The target is an AsnC family transcriptional regulator from Rhodobacterales, one of a family of bacterial proteins that bind DNA and often respond to amino acids. The binder is a 70-residue minibinder, changed step by step, with each replacement tried on the best design so far, called the baseline. The structures are predicted, and every verdict on binding is computed from them; nothing here is measured in a lab.

Target sequence: MNKTIAHPAKMDETDRRIIDALQRDGRLSNVELANRVGLSPTPCLRRVRRLEETGAITGYRAELGRAAVGLTLTVFVEITVTRHTRGNADEVEAALANVPGLVACHMVSGNADFLAEMAVADLPAYERVLTNHILTIPAVDNVRSNFALRPVRAAQPLQVAAHHID

Starting binder sequence: RSEAEEIIEVFARVVKKFGTPVEVNAEITEDELEELAQKFGVRIRVRREEGSPFARLIILPPGEEEEEEE

A model of the two together, with the target as the first chain:
Amino acid sequence: MNKTIAHPAKMDETDRRIIDALQRDGRLSNVELANRVGLSPTPCLRRVRRLEETGAITGYRAELGRAAVGLTLTVFVEITVTRHTRGNADEVEAALANVPGLVACHMVSGNADFLAEMAVADLPAYERVLTNHILTIPAVDNVRSNFALRPVRAAQPLQVAAHHID
Amino acid sequence: RSEAEEIIEVFARVVKKFGTPVEVNAEITEDELEELAQKFGVRIRVRREEGSPFARLIILPPGEEEEEEE
Repeated sequence: MNKTIAHPAKMDETDRRIIDALQRDGRLSNVELANRVGLSPTPCLRRVRRLEETGAITGYRAELGRAAVGLTLTVFVEITVTRHTRGNADEVEAALANVPGLVACHMVSGNADFLAEMAVADLPAYERVLTNHILTIPAVDNVRSNFALRPVRAAQPLQVAAHHID
Repeated sequence: RSEAEEIIEVFARVVKKFGTPVEVNAEITEDELEELAQKFGVRIRVRREEGSPFARLIILPPGEEEEEEE
């Protein structure tokens, strides 16, 4: 799925504080959130709903410890496309959307055309994904696997600047 | 069994099944590469920066001539 160029949502400092708090603890009640950002509950909820409607907040989900849930192997997969035509790139992009164990995938600038992050149970599981779901894509030319040895820093809350109220 | 051996075994199976070379970045010595390529019946082309314990491996099916870069 690709988004076209979108106009960034305008956020004031209160909106910034709301998203910062929610990024750190998505299970805050509206009352708790309002208290943290200096609002009564009704205007706080209104701001949260607007942030959700505009796409500034896209969703909420539990964050899992991969080792604790048996996904002990993370692989960063570099994929190149046969003959860099738009049709071949689109074919690979569409097929990658359905690969099991795919955490994220980007079309990238550089030597590879796509960079995929995979979270799988172990090396045999990765082998099955490669053989059943990636190397079977006709337009895939080359695949380079990079095993994550250890995480250096977990995903962090995004740093977002506030806009002035116009 | 070593992590290098598991990696080469897996990629050897993949290459033999598809007949297309695949690449992996791995920590492996030249002695291990030579031993494991023979053990699992594949050819391995390696690129390594001087002093690095990591190598870019291109694992190739047996019986084809490799393109060498020297």

The site combines a target helix (L123, E127, L130, T131), the loop after it (L135, T136) and a strand running from N142 to F147, with L149 just beyond. The binder's first helix lays I7, V10, F11, V14 and F18 across the mostly greasy parts, while R13 forms a salt bridge with the target's E127. The binder's first strand pairs with the target strand through its backbone at E23 and N25. Further along, F54 touches L149, and R56 sits near R144, a like charge.

## Step 1: E6F

Q: Binder residue E6 sits on the first helix, only just within reach of the target's L123. What happens if a large aromatic ring takes its place?

A: E6F is strongly disfavored by the calculation, and the baseline stays. The old glutamate makes little contact, so little is lost there. The model gives no reliable placement for F6, so the contacts don't explain the drop; an exposed greasy ring in place of a charge may be part of it.

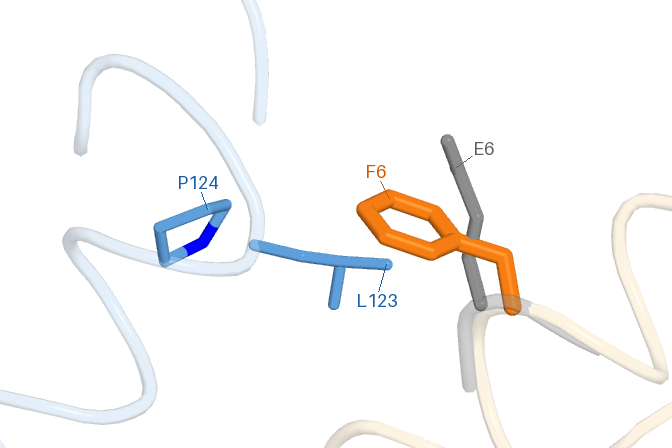
Close-up of E6F, old side chain gray and new one orange, with the target's L123 and P124 in blue. These views use one predicted model apiece and draw its polar contacts as dashes; the text counts only contacts that most of the models share.

## Step 2: F11I, V14F and F18L

Q: Three greasy residues on the binder's helix change to other greasy residues. F11 touches the target's L130, S145 and F147; V14 touches T131; F18 touches T131, L135 and T136. Does reshuffling the bulk help?

A: Predicted affinity falls sharply, and the baseline is kept. All three positions stay nonpolar, so shape may matter here as well as greasiness. The new side chains have no dependable modelled position, and the step can't say which replacement does the harm.

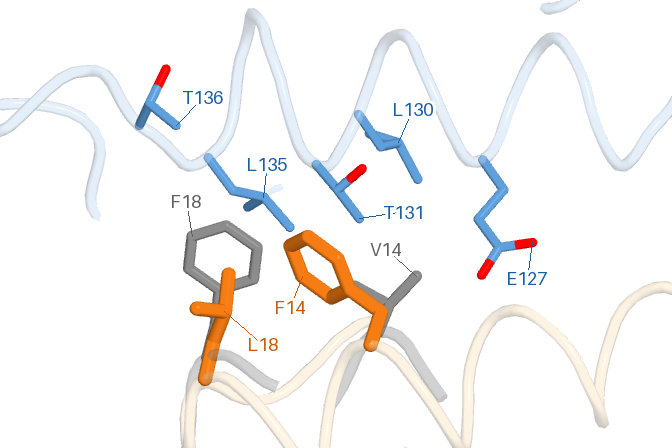
Close-up of V14F and F18L laid onto the earlier design's pose, with the target's E127, L130, T131, L135 and T136.

## Step 3: F11H

Q: F11 alone now becomes histidine, a smaller and more polar ring. Can it stand in for phenylalanine against L130, S145 and F147?

A: Predicted affinity is about unchanged, so the baseline stays as it is. H11 keeps its contact with the target's F147 and gains a hydrogen bond to S145, but loses L130. Nearby, V14 loses T131. The likely reading is that the gain and the losses roughly cancel.

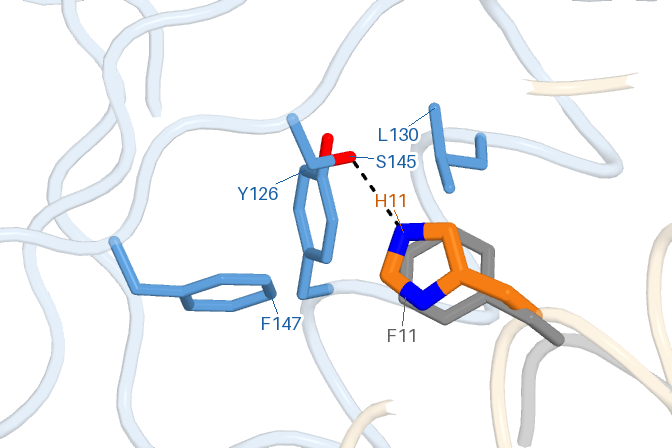
Close-up of F11H, with the target's Y126, L130, S145 and F147.

## Step 4: V10N

Q: V10 rests against the target's L123 and E127 from the middle of the binder's helix. Would a polar asparagine of similar size do as well?

A: It is expected to be a much weaker binder, and V10 remains in the baseline. Asparagine probably gives up greasy contact with L123. That is only an inference, since N10 has no trustworthy placement in the model.

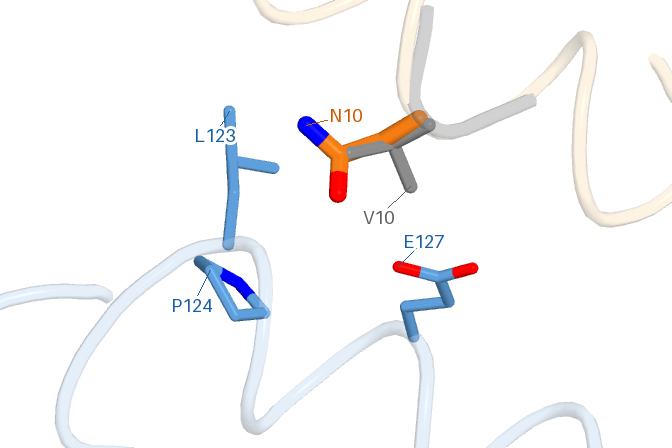
Close-up of V10N, with the target's L123, P124 and E127.

## Step 5: R13M

Q: R13 lies along the target's E127 and forms a salt bridge with it. What if methionine, long but uncharged, replaces it?

A: The calculation disfavors R13M by a wide margin, and the arginine stays. Methionine cannot form a salt bridge, so E127 would lose its opposite charge, a plausible cause of the fall. The model does not place M13 with confidence.

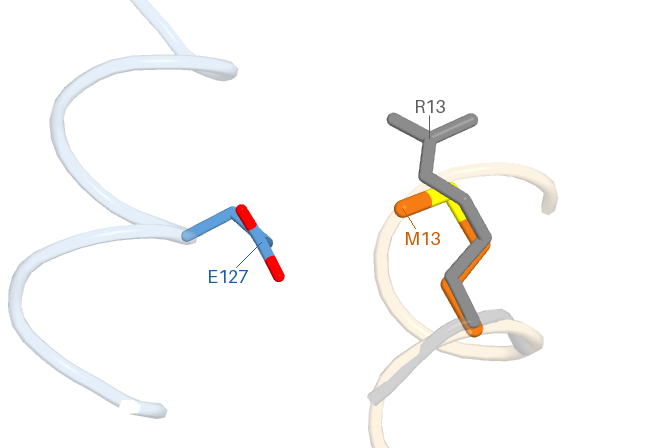
Close-up of R13M, with the target's E127.

## Step 6: V14S

Q: V14 touches the target's T131. Can a small, polar serine take over?

A: Predicted affinity drops steeply, and the baseline keeps V14. Serine is smaller and less greasy than valine, so it likely fills the space less well. Where S14 ends up is uncertain in the model.

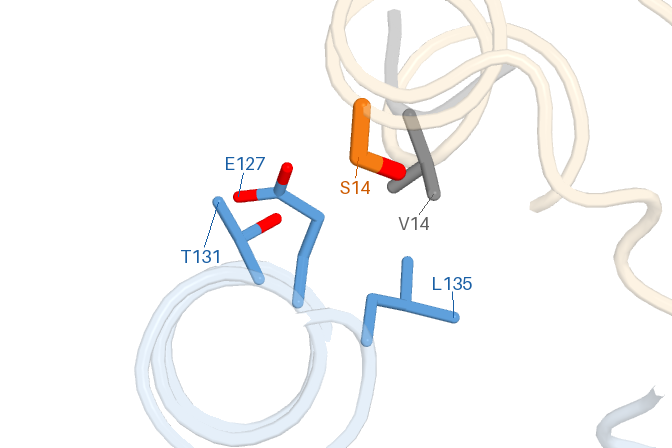
Close-up of V14S, with the target's E127, T131 and L135.

## Step 7: F11Y

Q: Back to F11, which meets L130, S145 and F147. Tyrosine keeps the full ring and adds a hydroxyl. Is that an easy exchange?

A: F11Y is expected to be a weaker binder, though the fall is smaller than in the step before, and F11 stays. With no firm pose for Y11, the contacts can't explain why it does less well than histidine did here.

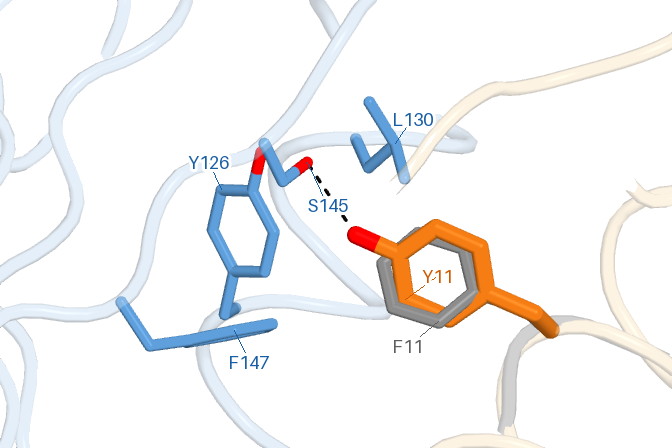
Close-up of F11Y, with the target's Y126, L130, S145 and F147.

## Step 8: I7E, F18S and E23Y

Q: I7 touches the target's F147, F18 covers T131, L135 and T136, and E23 on the binder's strand pairs with V143 and S145 through its backbone while also contacting N142 and R144. What if all three change character at once?

A: The set is heavily disfavored by the calculation, and none of it is carried forward. Two greasy contacts turn charged or polar, and the negative charge facing R144 disappears. Any of these could hurt, and the set doesn't separate them; the new side chains lack a reliable pose.

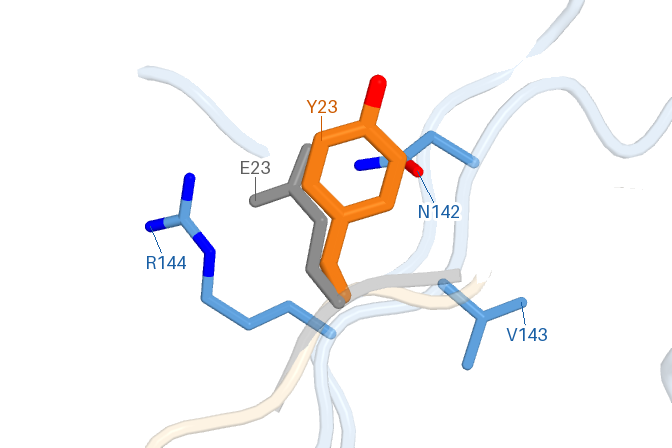
Close-up of E23Y laid onto the earlier design's pose, with the target's N142, V143 and R144.

## Step 9: E6R

Q: E6 returns, this time with its charge reversed to arginine. Does the edge near L123 care?

A: Hardly: predicted affinity is level with the baseline, which keeps E6. Both side chains make only marginal contact with the target's L123, which fits a position where the sign of the charge matters little.

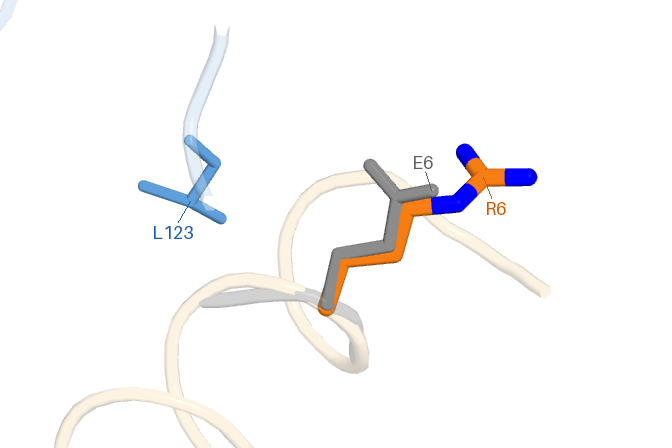
Close-up of E6R, with the target's L123.

## Step 10: F11N, E23D and V24T

Q: F11 becomes a polar asparagine, E23 becomes the shorter but still acidic aspartate, and V24, which touches the target's S145 and F147, becomes threonine. How does the trio fare?

A: Much worse than the baseline, by prediction, so all three are dropped. F11N and V24T both make greasy positions more polar, a likely burden near F147, but the three effects can't be told apart, and the model is unsure of the new contacts.

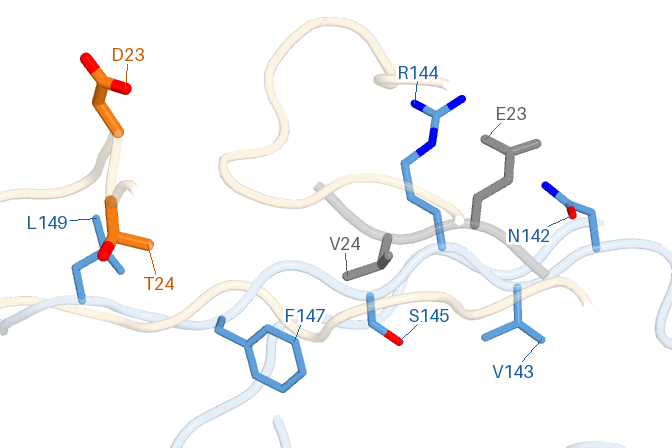
Close-up of E23D and V24T laid onto the earlier design's pose, with the target's N142, V143, R144, S145, F147 and L149.

## Step 11: E3W

Q: E3, near the start of the binder's helix, has no steady contact with the target. What does a large tryptophan do there?

A: It is favored by the calculation, and E3W joins the baseline. W3 now rests against the target's L73, L123 and F147. A broad aromatic side chain suits such greasy neighbors, which probably accounts for the gain.

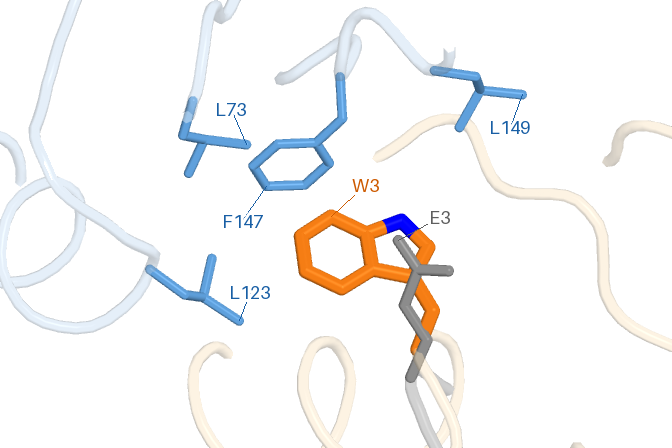
Close-up of E3W, with the target's L73, L123, F147 and L149.

## Step 12: R13K

Q: R13 is tested again, now with lysine, which keeps the positive charge. Is charge enough to satisfy E127?

A: Not entirely: predicted affinity falls, and R13 stays. K13 still forms the salt bridge with the target's E127. Arginine's larger charged group may simply suit this spot better, though the contacts show little difference.

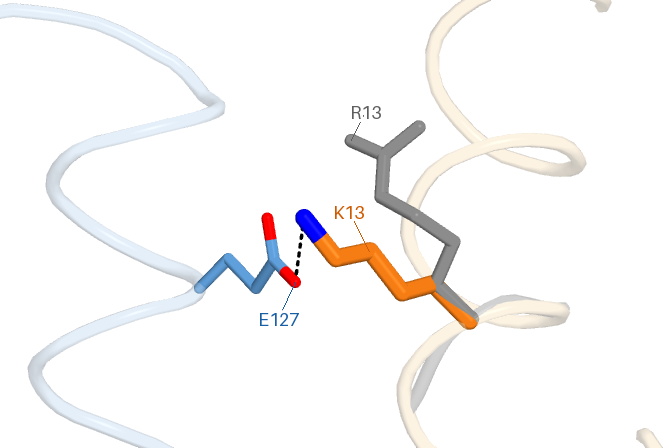
Close-up of R13K, with the target's E127.

## Step 13: T20R

Q: T20 sits in the loop between the binder's helix and strand, without a steady target contact. Can a long arginine find something to hold?

A: Yes, in the model. T20R is expected to be a stronger binder and enters the baseline. R20's side chain hydrogen-bonds to the target's backbone at V140 and D141, a likely source of the improvement.

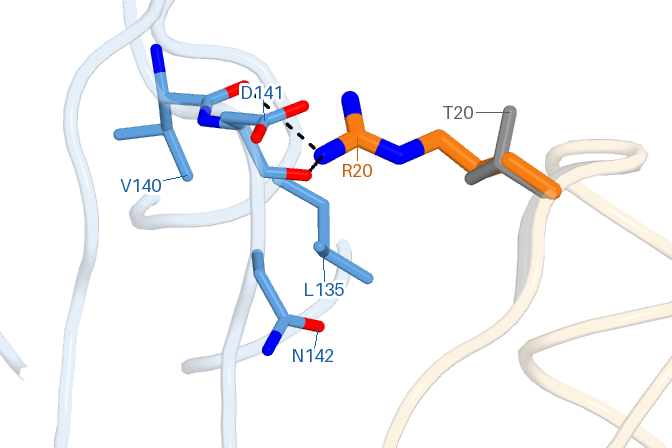
Close-up of T20R, with the target's L135, V140, D141 and N142.

## Step 14: E6Q, F18M and E23D

Q: Three replacements arrive together: uncharged glutamine at the marginal position 6, flexible methionine for F18 over T131, L135 and T136, and aspartate for E23 beside N142 and R144. Do they add up?

A: Predicted affinity rises, and all three are carried forward. Q6 still only grazes L123. M18 keeps T131 and L135 but not T136. D23 keeps its hydrogen bond to N142 and its backbone pairing with V143 and S145, while touching R144 without the earlier salt bridge. The contacts don't show which replacement helps.

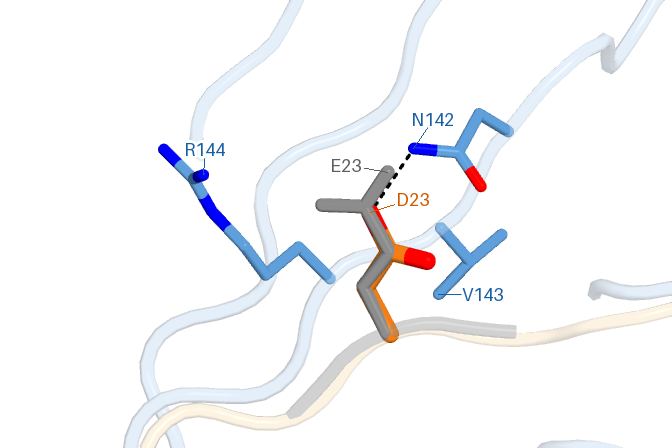
Close-up of E23D, with the target's N142, V143 and R144.

## Step 15: I7E, R20L and V22I

Q: I7 becomes charged, the newly added R20 becomes greasy leucine, and V22, which touches the target's L135, grows to isoleucine. What follows?

A: This is expected to be a far weaker binder, and the baseline stands. L20 cannot replace R20's hydrogen bonds to the backbone of L135, V140 and D141, a probable part of the loss. E7 still touches F147, and I22 has only slight contacts; their shares remain unknown.

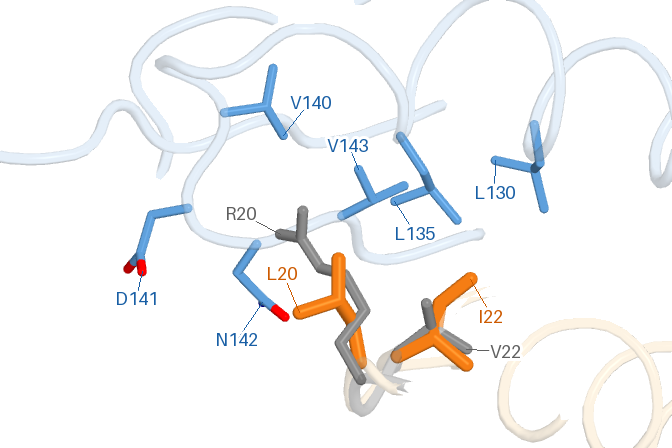
Close-up of R20L and V22I, with the target's L130, L135, V140, D141, N142 and V143.

## Step 16: I59V

Q: I59, on the binder's third strand, has no steady target contact. Does trimming it to valine matter?

A: The prediction barely moves, and the baseline keeps I59. Neither side chain has a steady contact with the target, which fits the flat result.

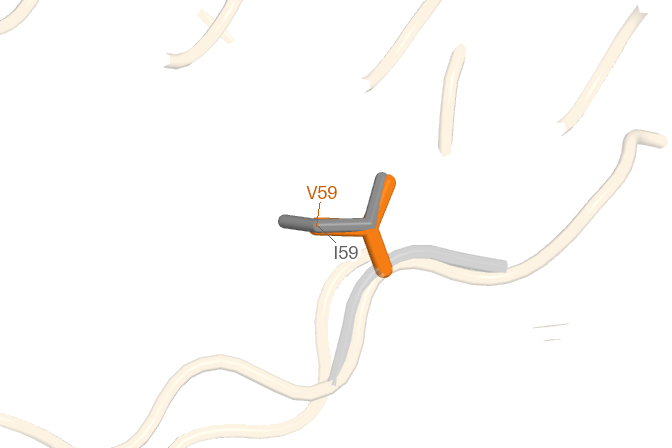
Close-up of I59V, with no target residue close enough to be drawn.

## Step 17: I7R

Q: I7 touches the target's F147. Can arginine, long and positively charged, do the same job?

A: I7R is disfavored by the calculation, so I7 remains. R7 actually reaches both L123 and F147, so contact isn't lacking. A charge placed against greasy residues is a reasonable suspect.

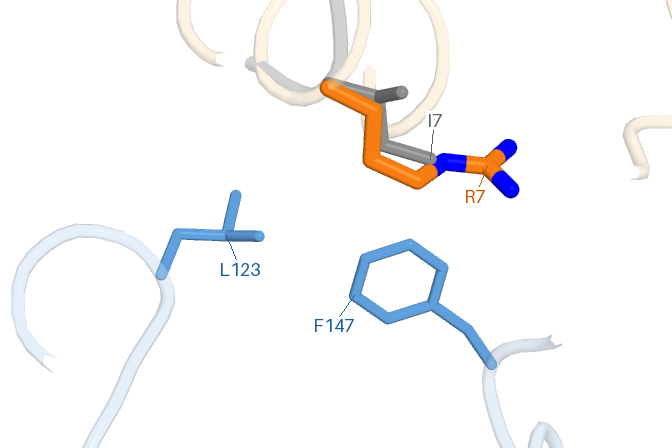
Close-up of I7R, with the target's L123 and F147.

## Step 18: V14L

Q: V14 now touches the target's E127 and T131. Would a larger greasy leucine gain more?

A: Predicted affinity falls, and valine stays. L14 reaches L130, T131 and L135 but leaves E127. With serine also doing poorly here, valine's size may simply fit best.

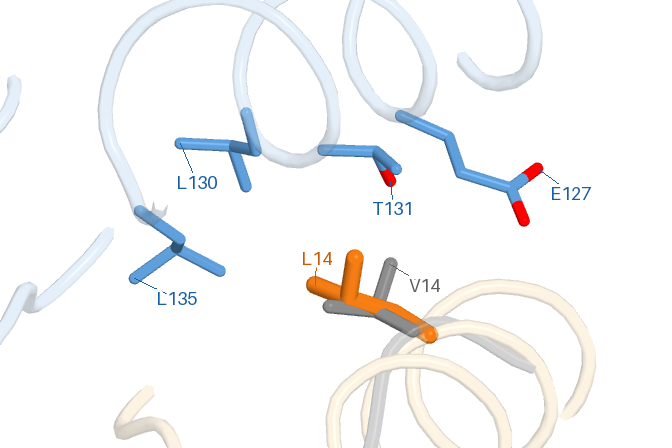
Close-up of V14L, with the target's E127, L130, T131 and L135.

## The design that comes out ahead

The best design is the baseline from step 14, carrying E3W, T20R, E6Q, F18M and E23D. It is predicted to be a far stronger binder than the starting design, and its modelled interface is confident.

Final binder sequence: RSWAEQIIEVFARVVKKMGRPVDVNAEITEDELEELAQKFGVRIRVRREEGSPFARLIILPPGEEEEEEE

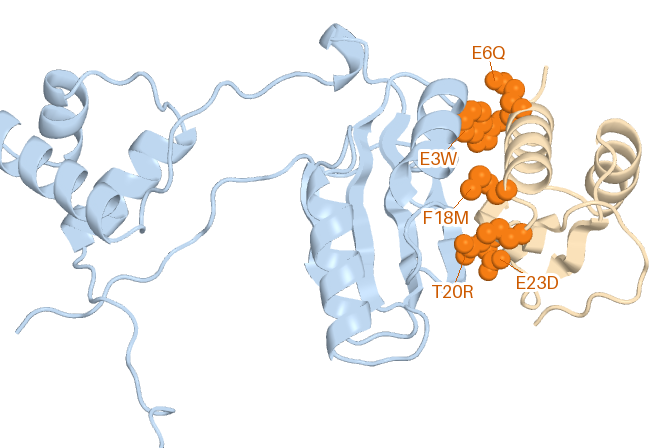
The whole final complex, target pale blue and binder pale orange, with the side chains that differ from the start as orange spheres.

## What this target wants from a binder

The predictions favor a greasy helix face against the target's L123, L130 and F147. Tryptophan at position 3 adds to it, and positions 7 and 10 do best with their original isoleucine and valine: arginine at 7 and asparagine at 10 both lower predicted affinity. Position 14 favors valine over serine or leucine. Position 11 favors an aromatic ring, with phenylalanine and histidine about level and tyrosine weaker; isoleucine and asparagine appear there only in poor combinations.

Charge and polarity matter at particular points. Position 13 favors arginine facing E127, with lysine a weaker substitute and methionine much worse. At position 20, arginine can hold the target's backbone around V140 and D141. Position 23 appears to suit an acidic residue beside N142 and R144: aspartate belongs to both a favored and a disfavored set, so its own effect is unsettled. Methionine at 18 is likewise known only from a favored set.

Position 6 tolerates arginine, and glutamine within a favored set, but not phenylalanine. What the predictions advise against is charge or polarity in the greasy helix face, loss of the positive charge at 13, and the assumption that a bigger side chain, or one with more contacts, must bind better.